Side-chain swaps in a minibinder for 6,7-dimethyl-8-ribityllumazine synthase

The target is 6,7-dimethyl-8-ribityllumazine synthase from Flavobacteriales.

Target sequence: MATNYKSKIDLDLLRDAANKKFAIVYSEWNDDIVNRLVNGAIKFFSMIGLKKEEIALCSVPGSFELVYGCKKLCDENKYDAIIAIGSIIRGETKHFDFICNSVFNGLKDLNVQGICPVVACVLTDENIKQSLERSGGKFGNKGFDCAAAAAKMTLI

Starting binder: SEELTEEERELLADYREIFEEIKEIAAAGEYDQAIFDLYRLNFMLEDIDSEEAQELKDRIAALIEESEAAR

All structures and binding effects below come from model predictions, and experiments might tell a different story.

1. The first swap is F43V, in helix 2 of the binder, where the phenylalanine lies against target G40, K43, N141 and F144. The variant is predicted to bind more tightly than the starting design. Valine keeps all of these contacts except G40, and binder E46 gains a hydrogen bond to target N39. A smaller hydrophobic side chain may let this end of the helix settle better. The variant becomes the template, the best design so far and the one on which further swaps are made.

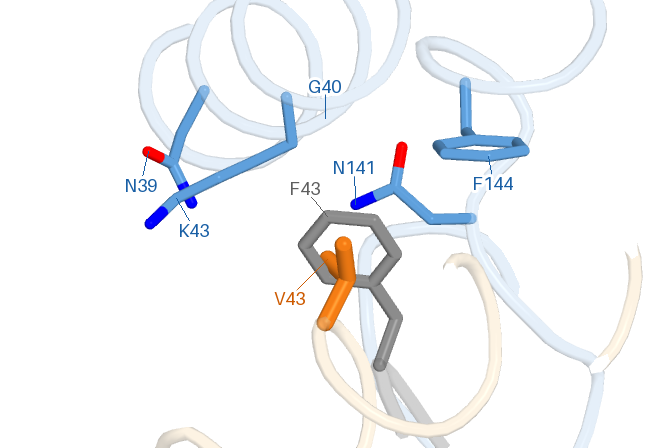
F43V beside target N39, G40, K43, N141 and F144, with the old side chain gray, the new one orange and target residues blue. These views use one predicted model apiece and draw its polar contacts as dashes; only those that persist from model to model count as bonds in the text.

2. R40Y replaces a helix 2 arginine that rests on target F144, forms a salt bridge with D145 and sits near the like-charged K6. The swap is predicted to diminish binding sharply. The variant cannot be placed reliably on the target, so its contacts are unknown. Losing the charge while adding a rigid ring is a plausible cause. The template keeps R40.

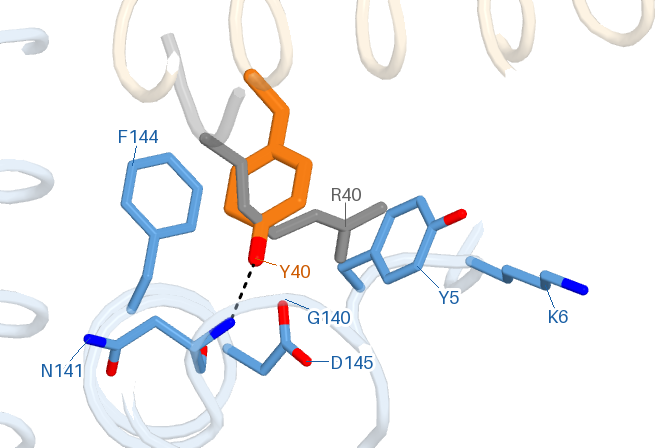
R40Y with target Y5, K6, G140, N141, F144 and D145.

3. L11W enlarges a leucine in binder helix 1 that touches target K138. Predicted binding is about the same as the template's. Tryptophan finds no lasting partner, while binder R71 picks up a contact with the target's own L11. The leucine's contact seems to contribute little, and the swap is not kept.

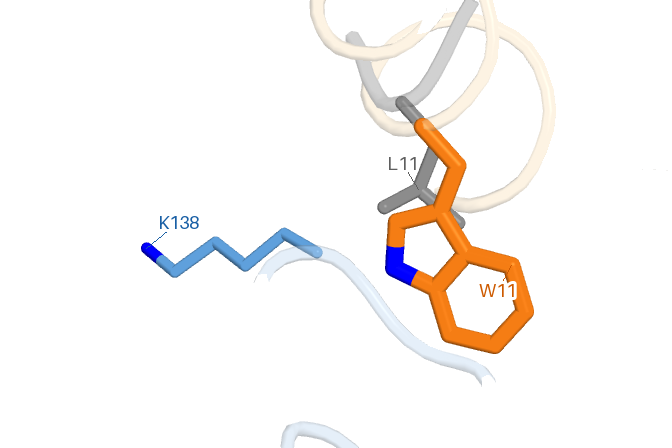
Binder swap L11W next to target K138.

4. F36Y adds a hydroxyl to a helix 2 ring surrounded by target I9, L14, F44, M47, F144 and A148. This is predicted to boost binding. Tyrosine stays against I9, F44, F144 and A148 and makes a hydrogen bond to target D145, while binder M44 gains a contact with target G136. The ring probably still fills the hydrophobic pocket as its hydroxyl reaches a polar partner at the rim. Y36 joins V43 in the template.

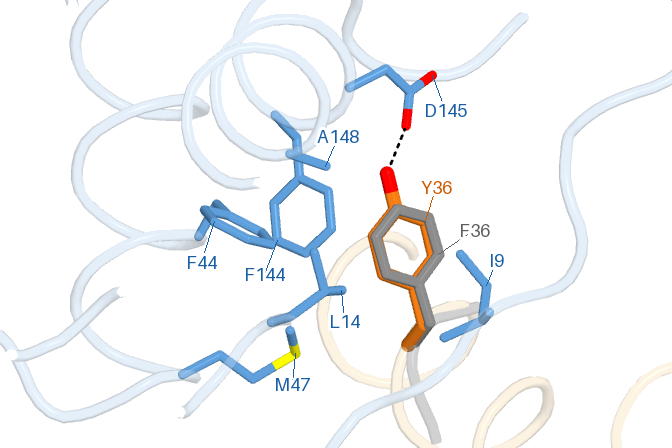
F36Y among target I9, L14, F44, M47, F144, D145 and A148.

5. R40K exchanges one positive side chain for another, where arginine lies near target K6, touches F144 and pairs with D145. The swap is predicted to be harmless, though it brings no gain. Lysine retains both the F144 contact and the salt bridge, suggesting that either long, positive side chain can do the job. R40 stays.

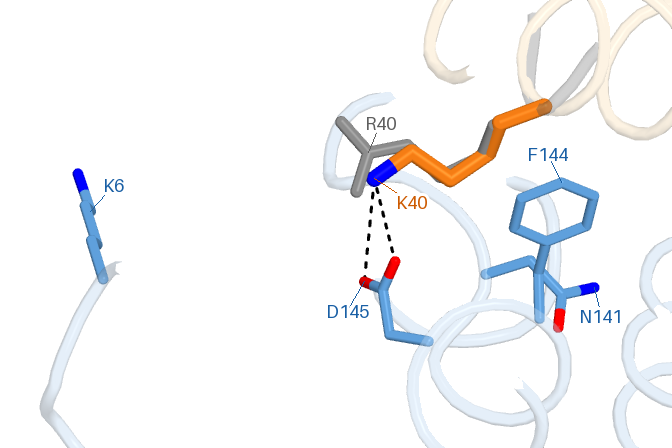
R40K with target K6, N141, F144 and D145.

6. Y36K puts lysine in place of the binder tyrosine that contacts target I9, F44, F144 and A148 and hydrogen-bonds to D145. The variant is predicted to bind far more weakly, and no trustworthy bound arrangement emerges. Although lysine could in principle pair with D145, it likely costs too much to remove the ring and push a charge into a hydrophobic pocket. The template is unchanged.

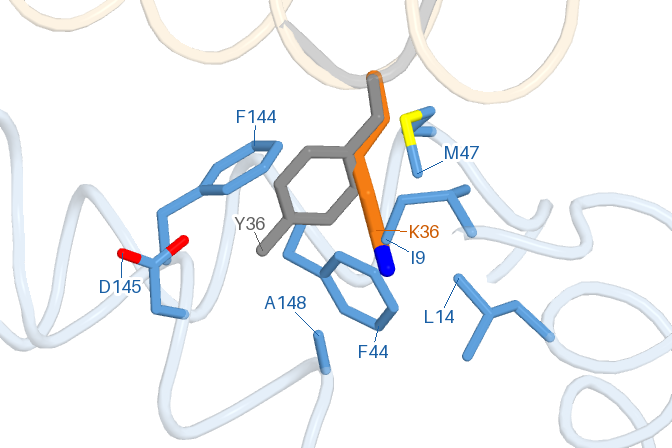
Y36K laid onto the earlier design's pose, with target I9, L14, F44, M47, F144, D145 and A148.

7. L11Q trades the binder leucine beside target K138 for a polar amide. Binding is predicted to remain much as it is. Glutamine makes no consistent contact with the target, which again suggests that the leucine's contact is dispensable. The template retains leucine.

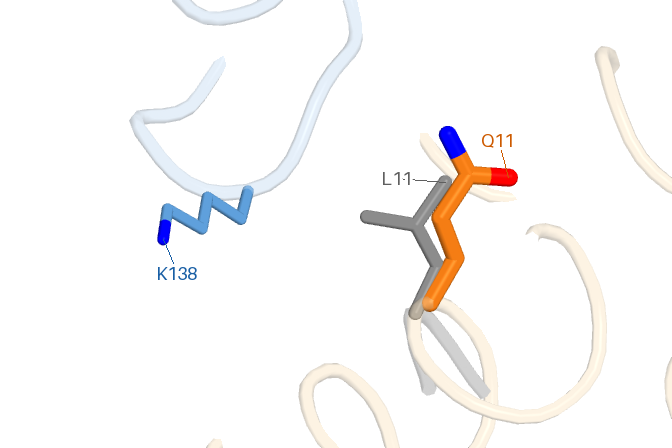
Binder swap L11Q next to target K138.

8. E46L replaces a helix 2 glutamate that hydrogen-bonds to target N39 and forms a salt bridge with K43. The swap is predicted to be harmful. Leucine only grazes N39, although binder Y36, Y39 and V43 gain contacts with target M47, K43 and G40, respectively. The added packing apparently cannot make up for the lost polar interactions, and E46 stays.

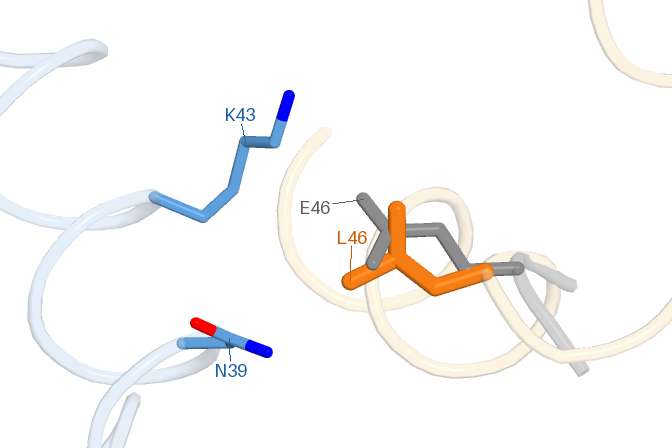
E46L with target N39 and K43.

9. L11Y places an aromatic ring with a hydroxyl where the binder leucine meets target K138. The predicted effect is neutral. Tyrosine just brushes target E133, G137 and K138. With leucine, tryptophan, glutamine and tyrosine all faring alike, this position looks peripheral to the interface. The swap is set aside.

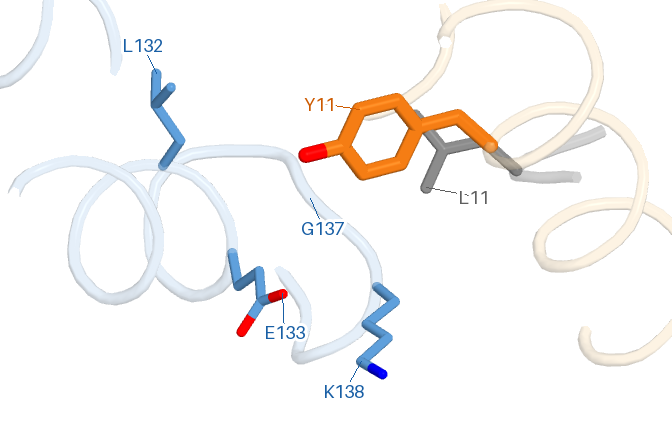
Binder swap L11Y with target L132, E133, G137 and K138.

10. Y15F removes the hydroxyl from a helix 1 tyrosine that hydrogen-bonds to the backbone of target G136 and lies against G137. The variant is predicted to bind more tightly. Phenylalanine keeps the G137 contact without the hydrogen bond, and binder D14 now touches target K138. Perhaps that bond does not repay the cost of taking the hydroxyl out of water, while the ring alone suits the flat surface that glycine offers. F15 enters the template.

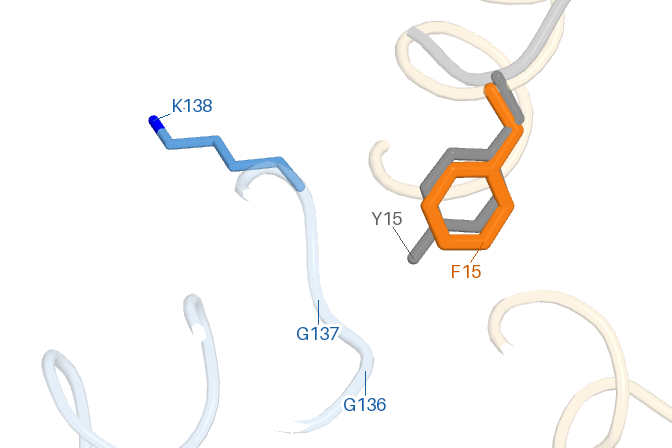
Y15F beside target G136, G137 and K138.

11. F15D turns that binder ring on target G137 into a short, negative side chain. The change is predicted to diminish binding. Aspartate has no stable contact with the target, and binder D14 loses target K138. Farther away, binder V43 trades target F144 for N141, and binder Y36 gains target M47. A ring seems to help hold helix 1 against this target loop, and F15 remains.

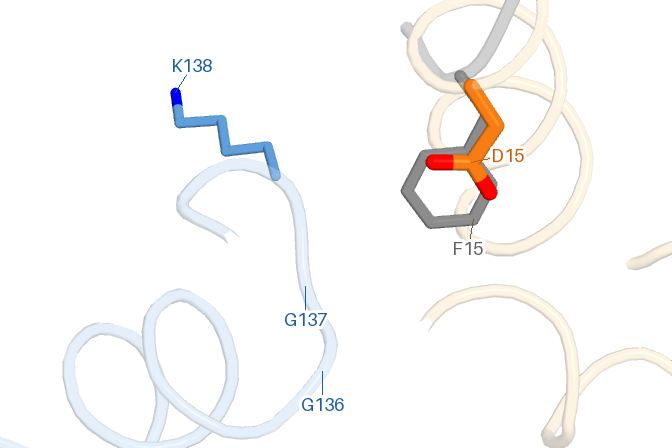
F15D beside target G136, G137 and K138.

12. R71M changes the binder's last residue, which forms a salt bridge with target D12 but also lies near the positive R15. No appreciable change in binding is predicted. Methionine does not settle on the target. Losing an attraction and a repulsion together may cancel out, or the chain end may simply matter little. The template keeps R71.

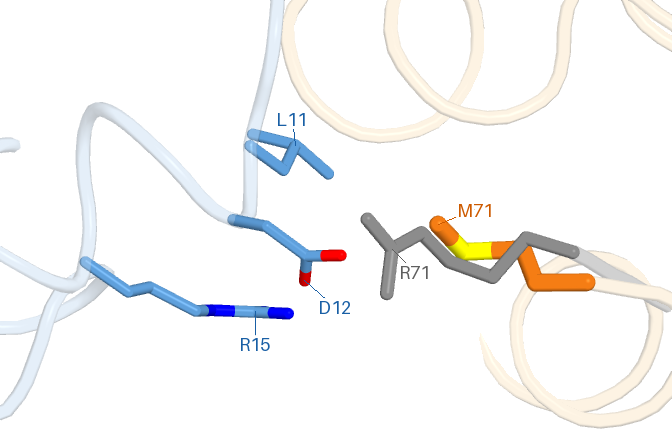
R71M with target L11, D12 and R15.

13. E2S alters a residue in the binder's N-terminal loop that has no regular contact with the target. The variant is predicted to bind about as tightly as the template. Serine makes no such contact either, which probably explains the indifference. The swap is not carried forward.

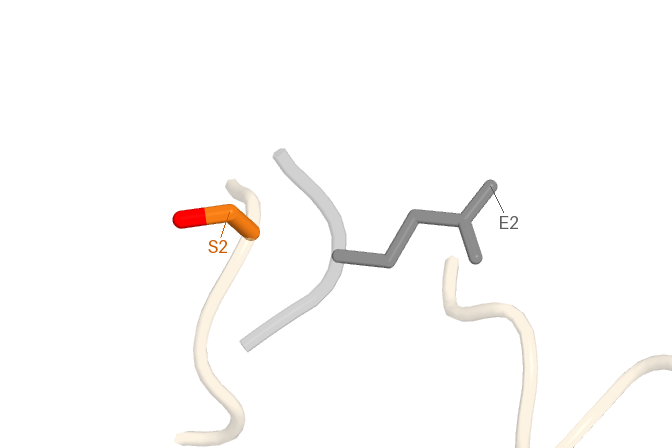
E2S, with no target residue close enough to be drawn.

14. R40S shortens the binder side chain that lies against target F144 and D145 and forms a salt bridge with the latter. This variant is predicted to bind more weakly. Serine still touches F144, but the salt bridge is gone, as is the contact between binder D14 and target K138. Since lysine is tolerated here and both uncharged replacements fall behind, the positive charge appears to be the important feature. R40 is retained.

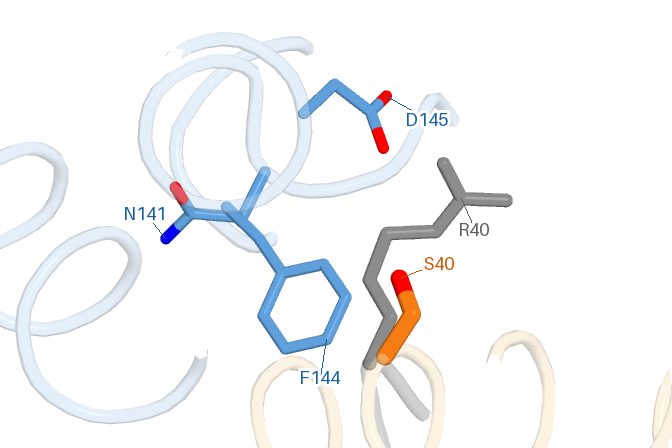
R40S with target N141, F144 and D145.

15. E68H replaces a glutamate in binder helix 3 that forms a salt bridge with target R15. Predicted binding hardly moves. Histidine makes only glancing contact with R15, so the salt bridge seems to be worth little, as is common for charge pairs exposed to water. The template keeps E68.

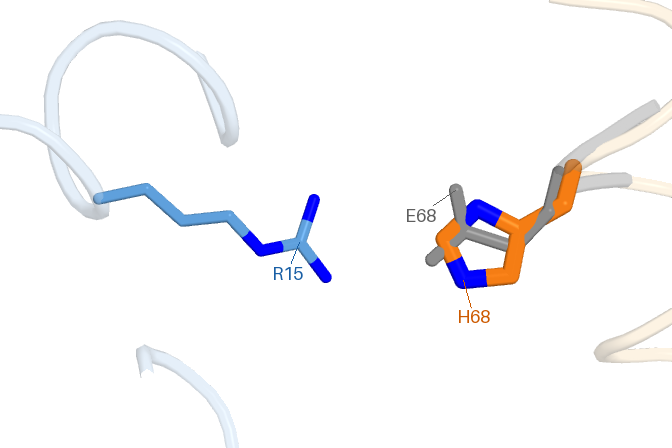
E68H next to target R15.

16. R71K puts lysine at the binder's C-terminus, where arginine pairs with target D12 and sits close to R15. The swap is predicted to be neither helpful nor harmful. Lysine reproduces both the salt bridge and the nearby like charge, presumably leaving the balance as it is. The template stands.

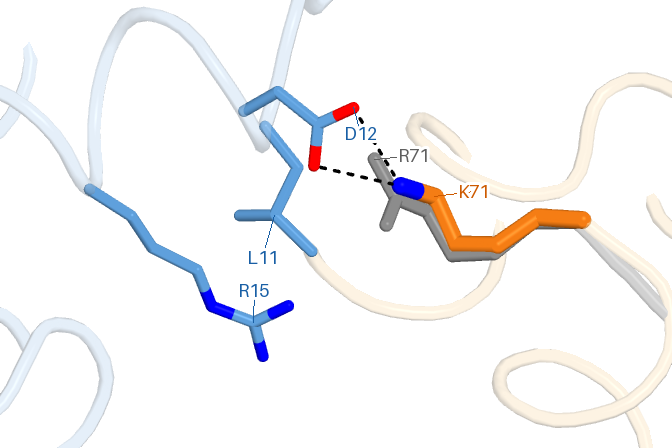
R71K with target L11, D12 and R15.

The best design overall is variant 10, which carries F43V, F36Y and Y15F and is predicted to bind far more tightly than the starting binder.

Final binder: SEELTEEERELLADFREIFEEIKEIAAAGEYDQAIYDLYRLNVMLEDIDSEEAQELKDRIAALIEESEAAR

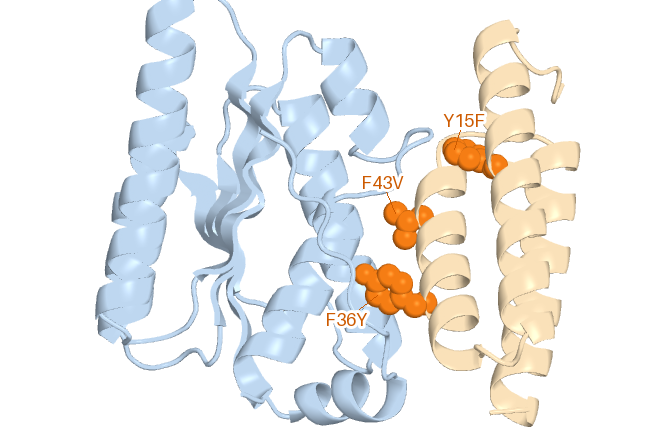
The whole final complex, with the target pale blue, the binder pale orange and the side chains changed by Y15F, F36Y and F43V as orange spheres.

The predictions favor an interface carried by binder helix 2, with hydrophobic packing flanked by matched charges. Position 36 needs an aromatic ring for the pocket formed by target I9, L14, F44, F144 and A148, and tyrosine does best among the residues tried, probably because it also reaches D145. Position 40 calls for arginine or lysine to pair with that same aspartate. Compact valine is preferred to phenylalanine at binder position 43, and glutamate to leucine at 46, opposite target N39 and K43. On helix 1, position 15 does best with phenylalanine against target G137.

Binder D32, Q33, I35, Y39, M44 and D47 also meet the target in the final model, as does D14, but none is varied, so their preferences remain untested. Binder positions 2, 11, 68 and 71 tolerate the swaps tried without predicted benefit. The changes the predictions warn against are a charged residue in place of the ring at 15 or 36, an uncharged side chain at 40, and a hydrophobic substitute for the glutamate at 46.